Designing a minibinder against a Sphingomonas DUF3617 family protein

The target sequence, which may be one domain of the protein: MMRFALPFRFLAIVPAAFAAGAASLPSALSGSGEWQVSTNATGTGGSRHCLADAAILTQWEHRRAQCTRVVLTGTQDRADVQYSCSNGGFGNSKVHVLTPRSVRIETQGIADGLPFGYTIHARRTGNCPVVKR

The starting design, a 65-residue minibinder: ELNFRLKKAEKDDGTEYYQLDKSDGSTYELYPYYDEEKGKNRLYYYDDDKNKKYLTKEDFEDFIR

Modelled complex:
């Protein structure tokens, strides 16, 4: 005598569940650090940059502009980011985490009214240097 | 999964343009145009029906999906 019968079927109109949860960038792009950043085709060379927030790598073409970033999808090892800037620039960046300290980012968009597209090869090399005195 | 790639390209007659390749195999040719009214460069392309369209931010966002 343990059976419950439900005499009514409701067509549940499931209201569109809002997916208000913001996707997050991979932890490899969190926080400050010194990074070797290359945009050449082979990923060799490049230059060192002390980044206050490694998330700036996702808007690298517009790293000196005021931009809003939206993470469309994000997992531990991938992210898809769109960004828009107050100067009218915008872009998309697809993040691939290669190791906890290295990423490849495919980025493309519009800067100064013209298209850009390249791959960023970035490797975290340590903490930013401490300025004494 | 869908990526587009923007690269500078050149037609046989020397005309420079930007090629937009999408992962679904479609390709657009983007042509630079200086818009004197806005004082900036813009890009245009021809859609599948050969209509001239100016590339918008919304178009870009749709194409990269």
């Amino acid at each position: 005598m343990m059976r419950f019968a439900l005499p009514f079927r409701f067509l549940a109109i499931v209201p569109a569940a809002f997916a208000a949860g913001a996707a997050s960038l991979p932890s490899a792009l969190s926080g400050s650090g010194e990074w070797q950043v290359s945009t050449n085709a082979t990923g060799t060379g490049g230059s060192r940059h002390c980044l206050a927030d490694a998330a700036i790598l996702t808007q690298w073409e517009h790293r000196r502009a005021q931009c809003t970033r939206v993470v469309l999808t994000g997992t531990q090892d991938r992210a898809d980011v769109q960004y828009s800037c107050s100067n009218g620039g915008f872009g998309n960046s697809k993040v691939h985490v290669l190791t906890p300290r290295s990423v490849r980012i495919e980025t493309q968009g519009i800067a100064d009214g013209l298209p850009f597209g390249y791959t960023i090869h970035a490797r975290r090399t340590g903490n930013c240097p401490v300025v004494k005195r | 999964e869908l990526n587009f790639r923007l690269k500078k390209a050149e037609k046989d007659d020397g005309t420079e343009y930007y090629q937009l390749d999408k992962s679904d195999g479609s390709t657009y040719e983007l042509y630079p145009y200086y818009d004197e009214e806005k004082g900036k460069n813009r890009l245009y392309y021809y859609d599948d029906d050969k209509n001239k369209k100016y590339l918008t931010k919304e178009d870009f966002e749709d194409f990269i999906r």

The site lies mostly on the target's strands, spanning Gln82 to Ser84, Phe90 to Asn92, Glu106 to Ile110, and parts of the stretch from Leu114 to Thr119. Target loops add Asn87, Asp112 and Gly113. The starting binder meets this surface with a loop near its N-terminus, several strands and a helix.

All structures and binding effects here are model predictions, and none is an experimental finding. Each mutant carries swaps in the binder and is compared with the parent, the best design up to that point.

1. What does Leu6Ala + Glu61Phe do? Leu6, on the binder's first strand, rests on target Pro115, and Glu61, on its helix, lies against target Gln82. Prediction: a large gain, and this mutant becomes the parent. Ala6 still touches Pro115, while Phe61 covers target Gln82, Phe90 and Gly91. Binder Phe60 also picks up target Ile110, and binder Ile64 reaches target Gln108. A flat ring plausibly suits the space over a glycine and beside another aromatic, though the two swaps are not tested apart.

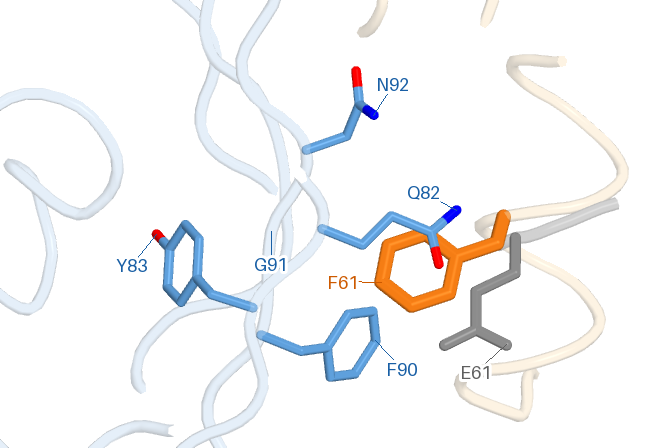
Glu61Phe near target Gln82, Phe90 and Gly91, with the old side chain gray, the new one orange and target residues blue. Each close-up shows one of several predicted models, with close polar atoms joined by dashes; the text counts only contacts that most of the models share.

2. How does Leu43Glu + Leu55Ile fare? Leu43, on the fourth strand, sits against target Pro115, and Leu55, in a loop, only grazes target Ile110. Prediction: affinity falls sharply, and the parent stays. The mutant has no reliable modelled pose, so its contacts cannot be read. A charge placed against a nonpolar proline ring seems a likelier cause than the conservative swap at 55.

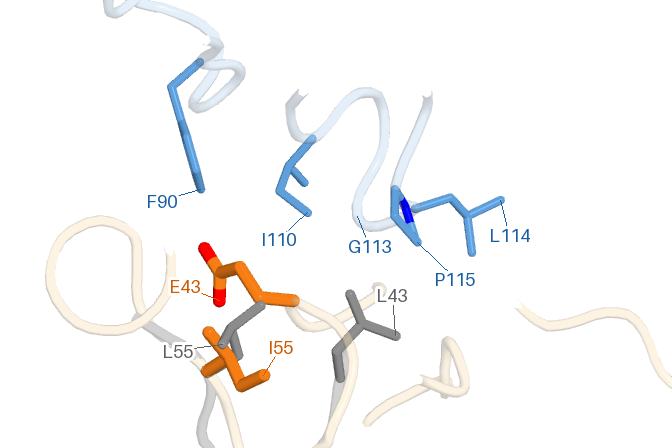
Leu43Glu + Leu55Ile with target Phe90, Ile110, Gly113, Leu114 and Pro115.

3. What about Arg5Leu + Phe61Leu? Arg5, in the N-terminal loop, leans on target Gln108, and Phe61 touches target Gln82, Phe90 and Gly91. Prediction: the mutant comes out behind and is set aside. Leu5 makes a backbone hydrogen bond to Gln108, and binder Leu2 finds target Glu106, but Leu61 no longer reaches Gly91. A branched side chain may cover this patch less well than a ring.

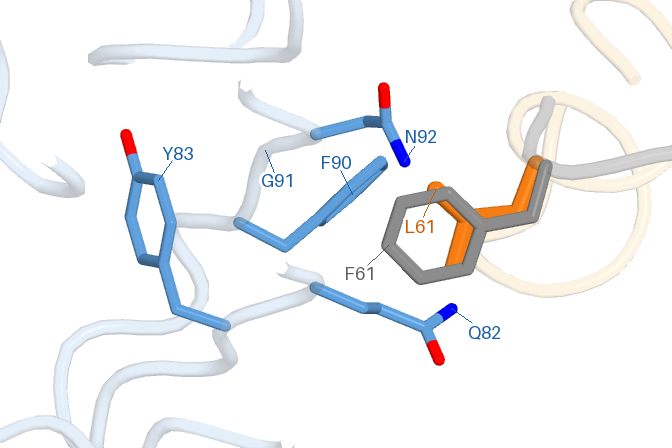
Phe61Leu beside target Gln82, Phe90 and Gly91.

4. What follows from Phe4Thr + Tyr18Val? Phe4, in the N-terminal loop, lies on target Gly117, and Tyr18, on the second strand, meets target Pro115. Prediction: a large loss, leaving the parent in place. No dependable pose emerges. Both swaps replace a broad ring with a short side chain, probably removing useful contact surface, and either could be responsible.

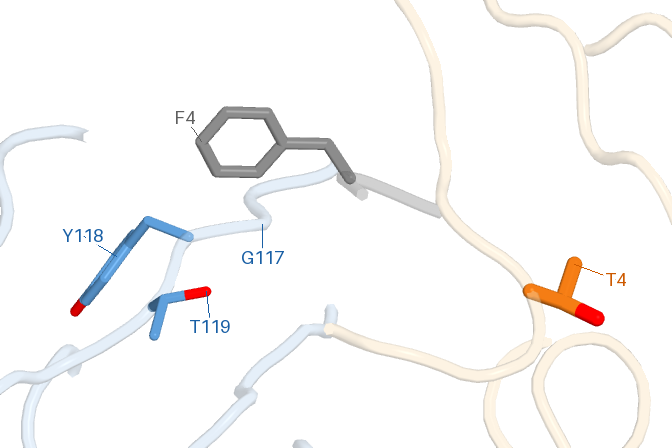
Phe4Thr near target Gly117, Tyr118 and Thr119, with the mutant laid onto the parent's pose.

5. What happens with Arg5Ala + Phe60Tyr? Arg5 touches target Gln108, and Phe60, on the helix, sits among target Phe90, Gln108, Gly109 and Ile110. Prediction: affinity rises, and both swaps are carried forward. Tyr60 stays against Phe90, Gly109 and Ile110 and adds hydrogen bonds to Gln108 and the Gly109 backbone. Ala5 bonds to Gln108 through its own backbone, as Leu5 does in the unsuccessful mutant 3. A hydroxyl that finds polar partners while the ring stays packed may explain the gain, but Ala5 could contribute.

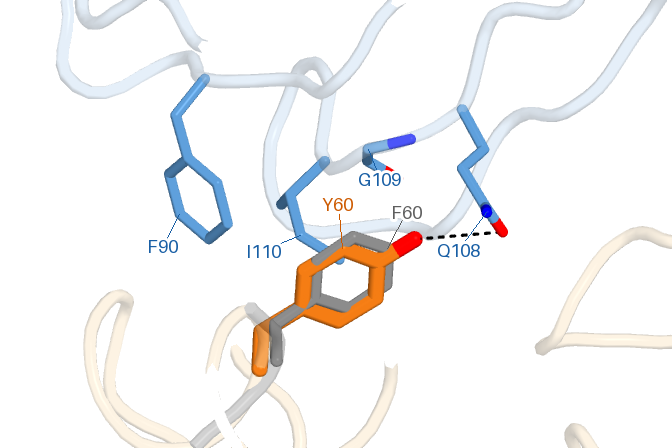
Phe60Tyr among target Phe90, Gln108, Gly109 and Ile110.

6. What is the effect of Asn41Tyr + Lys57Asn? Asn41, on the fourth strand, hydrogen-bonds to the backbone of target Asp112 and touches target Gly113 and Leu114. Lys57, on the helix, bonds to target Ser84 and lies along target Phe90. Prediction: affinity decreases, so the parent is kept. The new residues retain the packing, but both hydrogen bonds disappear, a plausible source of the loss. Binder Phe4 also leaves target Glu106 and Thr107, and binder Tyr60 leaves target Ile110.

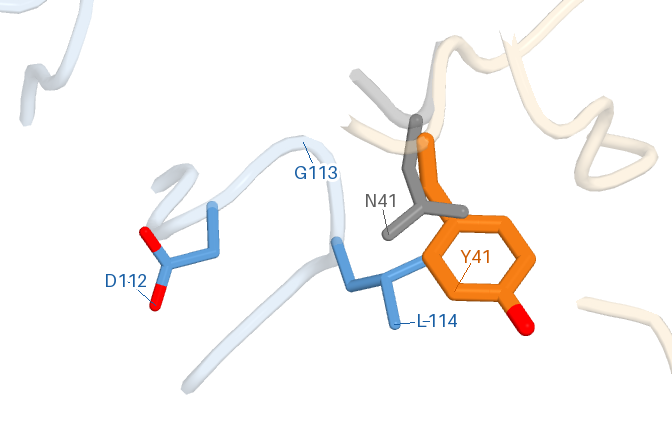
Asn41Tyr beside target Asp112, Gly113 and Leu114.

7. How does Asn3Glu + Ala6Ile compare? Asn3, in the N-terminal loop, has no lasting contact with the target, and Ala6 touches target Pro115. Prediction: this mutant comes out ahead and takes over as parent. Glu3 makes no lasting contact either, and Ile6 stays on Pro115. Binder Tyr60 gains a hydrogen bond to target Asn92 and loses the one to Gly109, while binder Leu2 meets target Glu106. Binder Lys57 gives up its bond to target Ser84, and binder Phe4 its contact with target Thr107. Isoleucine may fit the proline more snugly and favors strands, but these mixed changes do not settle the cause.

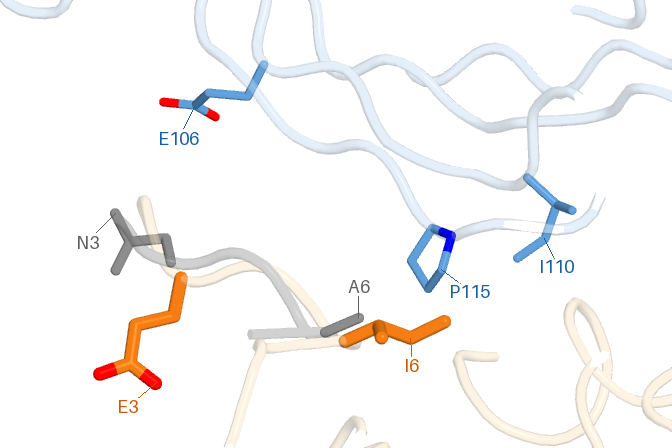
Ala6Ile and Asn3Glu with target Glu106, Ile110 and Pro115.

8. What does Asn41Tyr + Lys57Phe bring? Asn41 bonds to the target's Asp112 backbone and touches its Gly113 and Leu114, while Lys57 rests on target Ser84 and Phe90. Prediction: affinity drops steeply, and the parent stands. Tyr41 again lacks the hydrogen bond. Phe57 touches the same residues as lysine, but binder Phe61 loses target Phe90. The extra ring may crowd its helix neighbor, adding to any cost at 41.

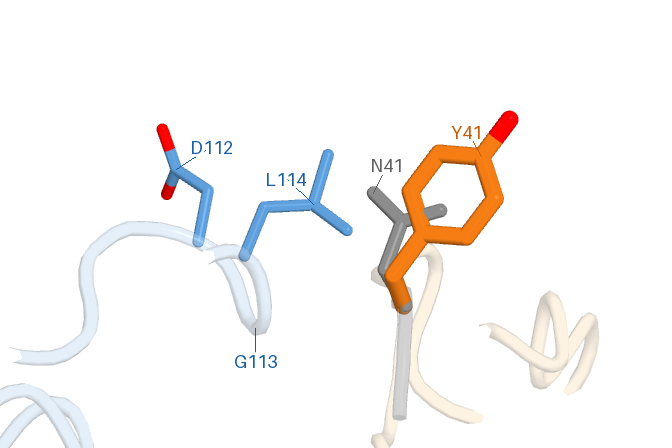
Asn41Tyr against the target's Asp112, Gly113 and Leu114.

9. And Lys40Gln + Lys57Leu? Lys40, on the fourth strand, just brushes target Asn87, and Lys57 lies on target Ser84 and Phe90. Prediction: a loss, and neither swap is kept. Gln40 has no stable contact, Leu57 keeps both of lysine's partners, and binder Phe61 adds target Asn92. The contacts do not explain the result, although the removal of two positive charges might matter.

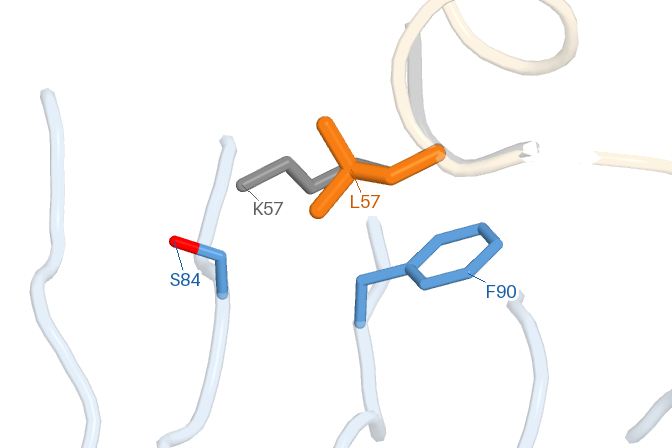
Lys57Leu next to target Ser84 and Phe90.

10. How does Phe4Lys + Asn41Asp turn out? Phe4 now touches target Glu106, Gln108, Gly117 and Tyr118, and Asn41 bonds to the backbone of target Asp112 beside Gly113 and Leu114. Prediction: the mutant comes out far behind and is dropped. Its pose is too uncertain to interpret. Lysine lacks the ring's flat face, while aspartate lacks asparagine's side-chain hydrogen-bond donor and would bring a negative charge near Asp112. Either could account for the loss.

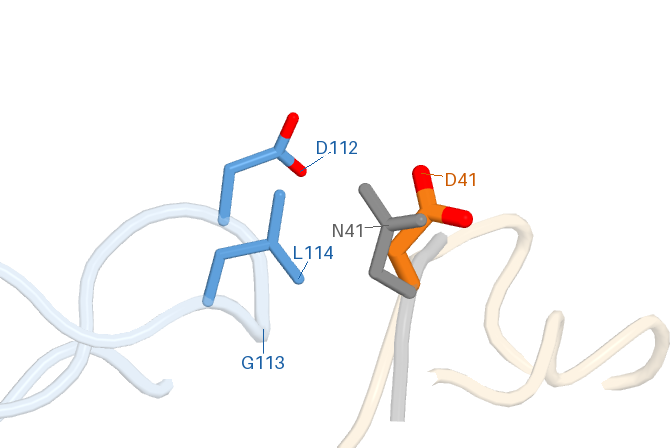
Asn41Asp near target Asp112, Gly113 and Leu114, with the mutant laid onto the parent's pose.

11. What comes of Leu43Glu + Phe61Tyr? Leu43 sits on target Pro115, and Phe61 covers target Gln82, Phe90 and Gly91. Prediction: affinity decreases greatly, so the parent is unchanged. Glu43 leaves Pro115 for target Ile110 and Gly113 and bonds to the backbone of target Leu114, which binder Asn41 no longer touches. Tyr61 bonds to the backbone at target Tyr83 and Gly91 but loses Phe90. The new hydrogen bonds apparently cannot repay the lost nonpolar packing and the cost of putting a charge there.

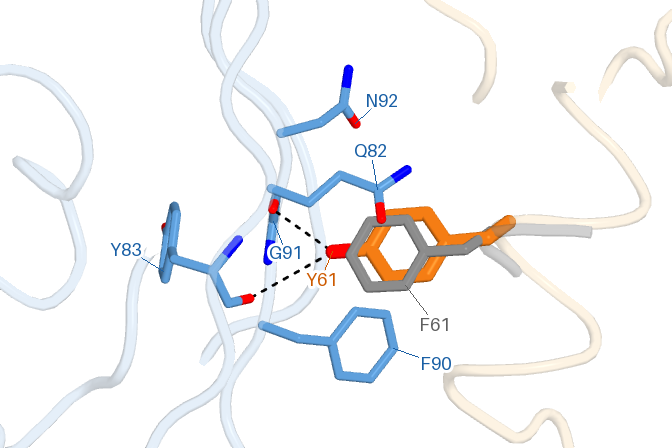
Phe61Tyr with target Gln82, Tyr83, Phe90 and Gly91.

12. What does Arg42Ser + Tyr60Phe change? Arg42, on the fourth strand, only skims target Gly113, while Tyr60 rests on target Phe90 and bonds to target Asn92. Prediction: affinity falls, and the parent remains. Ser42 is just as peripheral. Phe60 touches target Phe90, Gln108 and Gly109 but cannot make the hydroxyl's bond. Binder Lys57 regains its bond to target Ser84 and binder Ile64 meets Asn92, yet these seem not to make up for it.

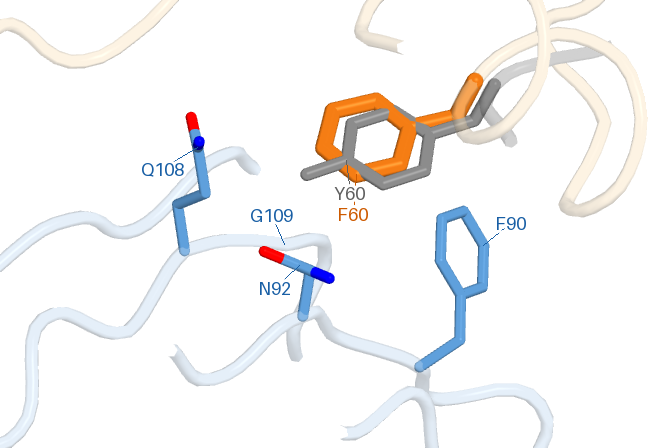
Tyr60Phe among target Phe90, Asn92, Gln108 and Gly109.

13. What is the result of Phe4Tyr + Tyr60Phe? Phe4 lies against target Glu106, Gln108, Gly117 and Tyr118, and Tyr60 engages target Phe90 and Asn92. Prediction: the mutant finishes behind the parent and is not kept. Tyr4 holds the same packing and adds hydrogen bonds to target Thr119 and the backbone of Tyr118 and Thr119. Phe60 again makes no bond to Asn92. Since mutant 12 shares that swap, the missing hydroxyl is the likelier cause, and the value of Tyr4 alone stays open.

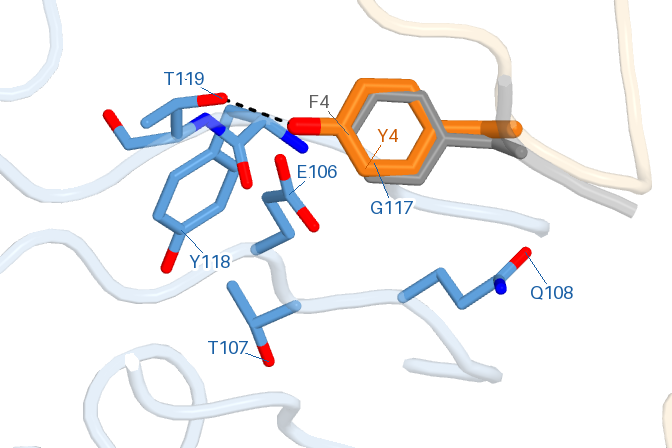
Phe4Tyr near target Glu106, Gln108, Gly117, Tyr118 and Thr119.

14. How does Tyr60Phe + Phe61Lys do? These helix neighbors both touch target Phe90, with Tyr60 also bonding to target Asn92 and Phe61 covering target Gln82 and Gly91. Prediction: a heavy loss, with no change of parent. The model finds no trustworthy pose. The other mutants carrying Tyr60Phe lose less, which suggests that a flexible, charged lysine is a poor substitute for the ring at 61.

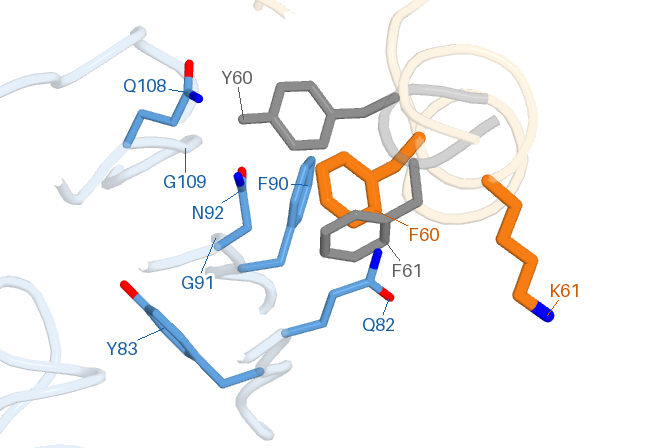
Tyr60Phe + Phe61Lys near target Gln82, Phe90, Gly91 and Asn92, with the mutant laid onto the parent's pose.

15. What about Pro32Ala + Tyr60Gln? Pro32, on the third strand, makes glancing contact with target Leu114, and Tyr60 engages target Phe90 and Asn92. Prediction: affinity falls a long way, and the parent holds. The binder adopts a different pose, with Ala32 brushing target Gly113 and Gln60 touching target Gly88 and Phe90 and bonding to the Gly88 backbone. A polar group without the ring may be unable to anchor the helix, though losing proline could also alter the binder's shape.

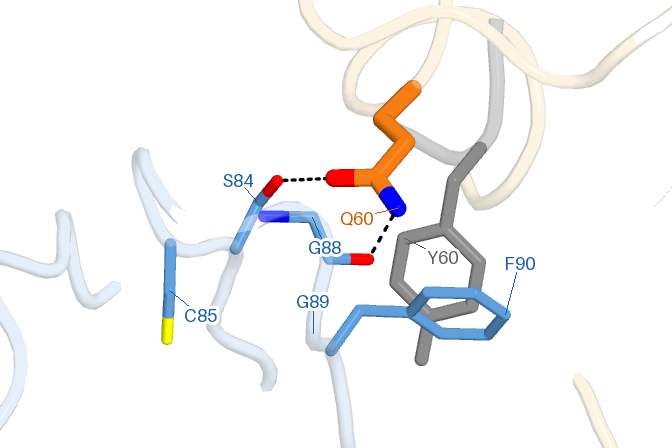
Tyr60Gln near target Gly88 and Phe90, with the parent laid onto the new pose.

16. What happens with Lys40Tyr + Tyr60Ala? Lys40 grazes target Asn87, and Tyr60 sits on target Phe90 while bonding to target Asn92. Prediction: a large loss, and the mutant is discarded. Tyr40 finds no lasting partner, and the pose changes, placing Ala60 against target Gly88 and Phe90. As with glutamine, the shift suggests that a ring at 60 helps set the binder's position.

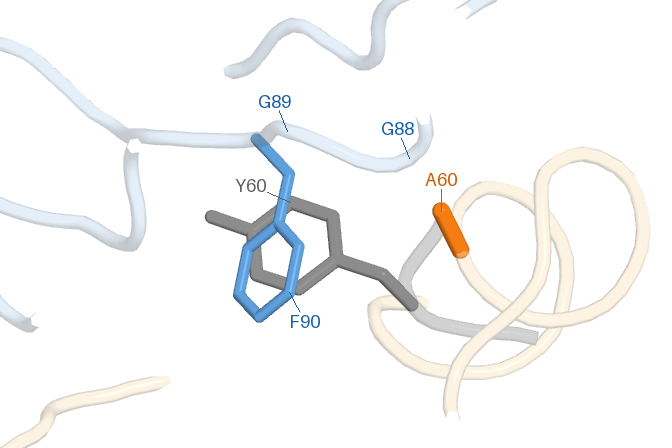
Tyr60Ala near target Gly88, Gly89 and Phe90, with the parent laid onto the new pose.

The best design overall is mutant 7, which differs from the start by Asn3Glu + Arg5Ala + Leu6Ile + Phe60Tyr + Glu61Phe. Its predicted affinity is far higher than the starting design's, and its interface is modelled with confidence.

The final sequence: ELEFAIKKAEKDDGTEYYQLDKSDGSTYELYPYYDEEKGKNRLYYYDDDKNKKYLTKEDYFDFIR

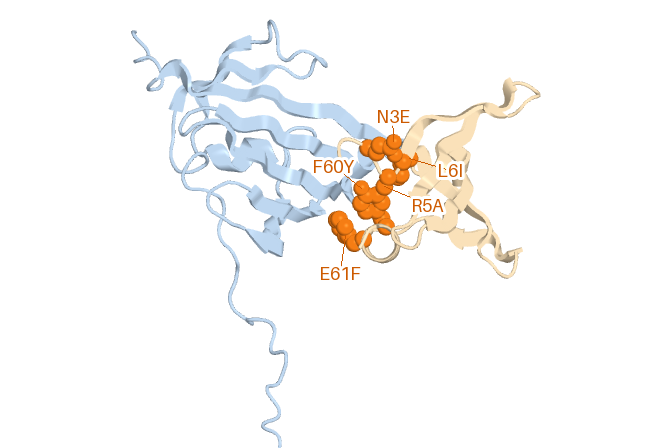
The whole final complex, with the target pale blue, the binder pale orange and the side chains that differ from the start as orange spheres.

What does this target want from a binder? Swaps always come in pairs here, so preferences at single positions are inferences. The predictions favor two aromatic residues on the binder's helix against target Phe90: tyrosine at 60, bonding to target Asn92, and phenylalanine at 61, spreading over target Gln82 and Gly91. Lysine fares best at nearby 57. Around target Pro115, they favor nonpolar packing from binder Ile6, Tyr18 and Leu43, with binder Asn41 bonding to the target's Asp112 backbone. In the binder's N-terminal loop, they favor a ring at 4, over target Gly117 and Tyr118, and accept alanine at 5, whose backbone bonds to target Gln108.

The predictions argue against charged residues at binder positions 4, 41, 43 and 61, against removing the rings at 4, 18, 60 and 61, and against adding rings at 41 and 57. Extra hydrogen bonds do not ensure a predicted gain, especially when nonpolar packing is lost along the way.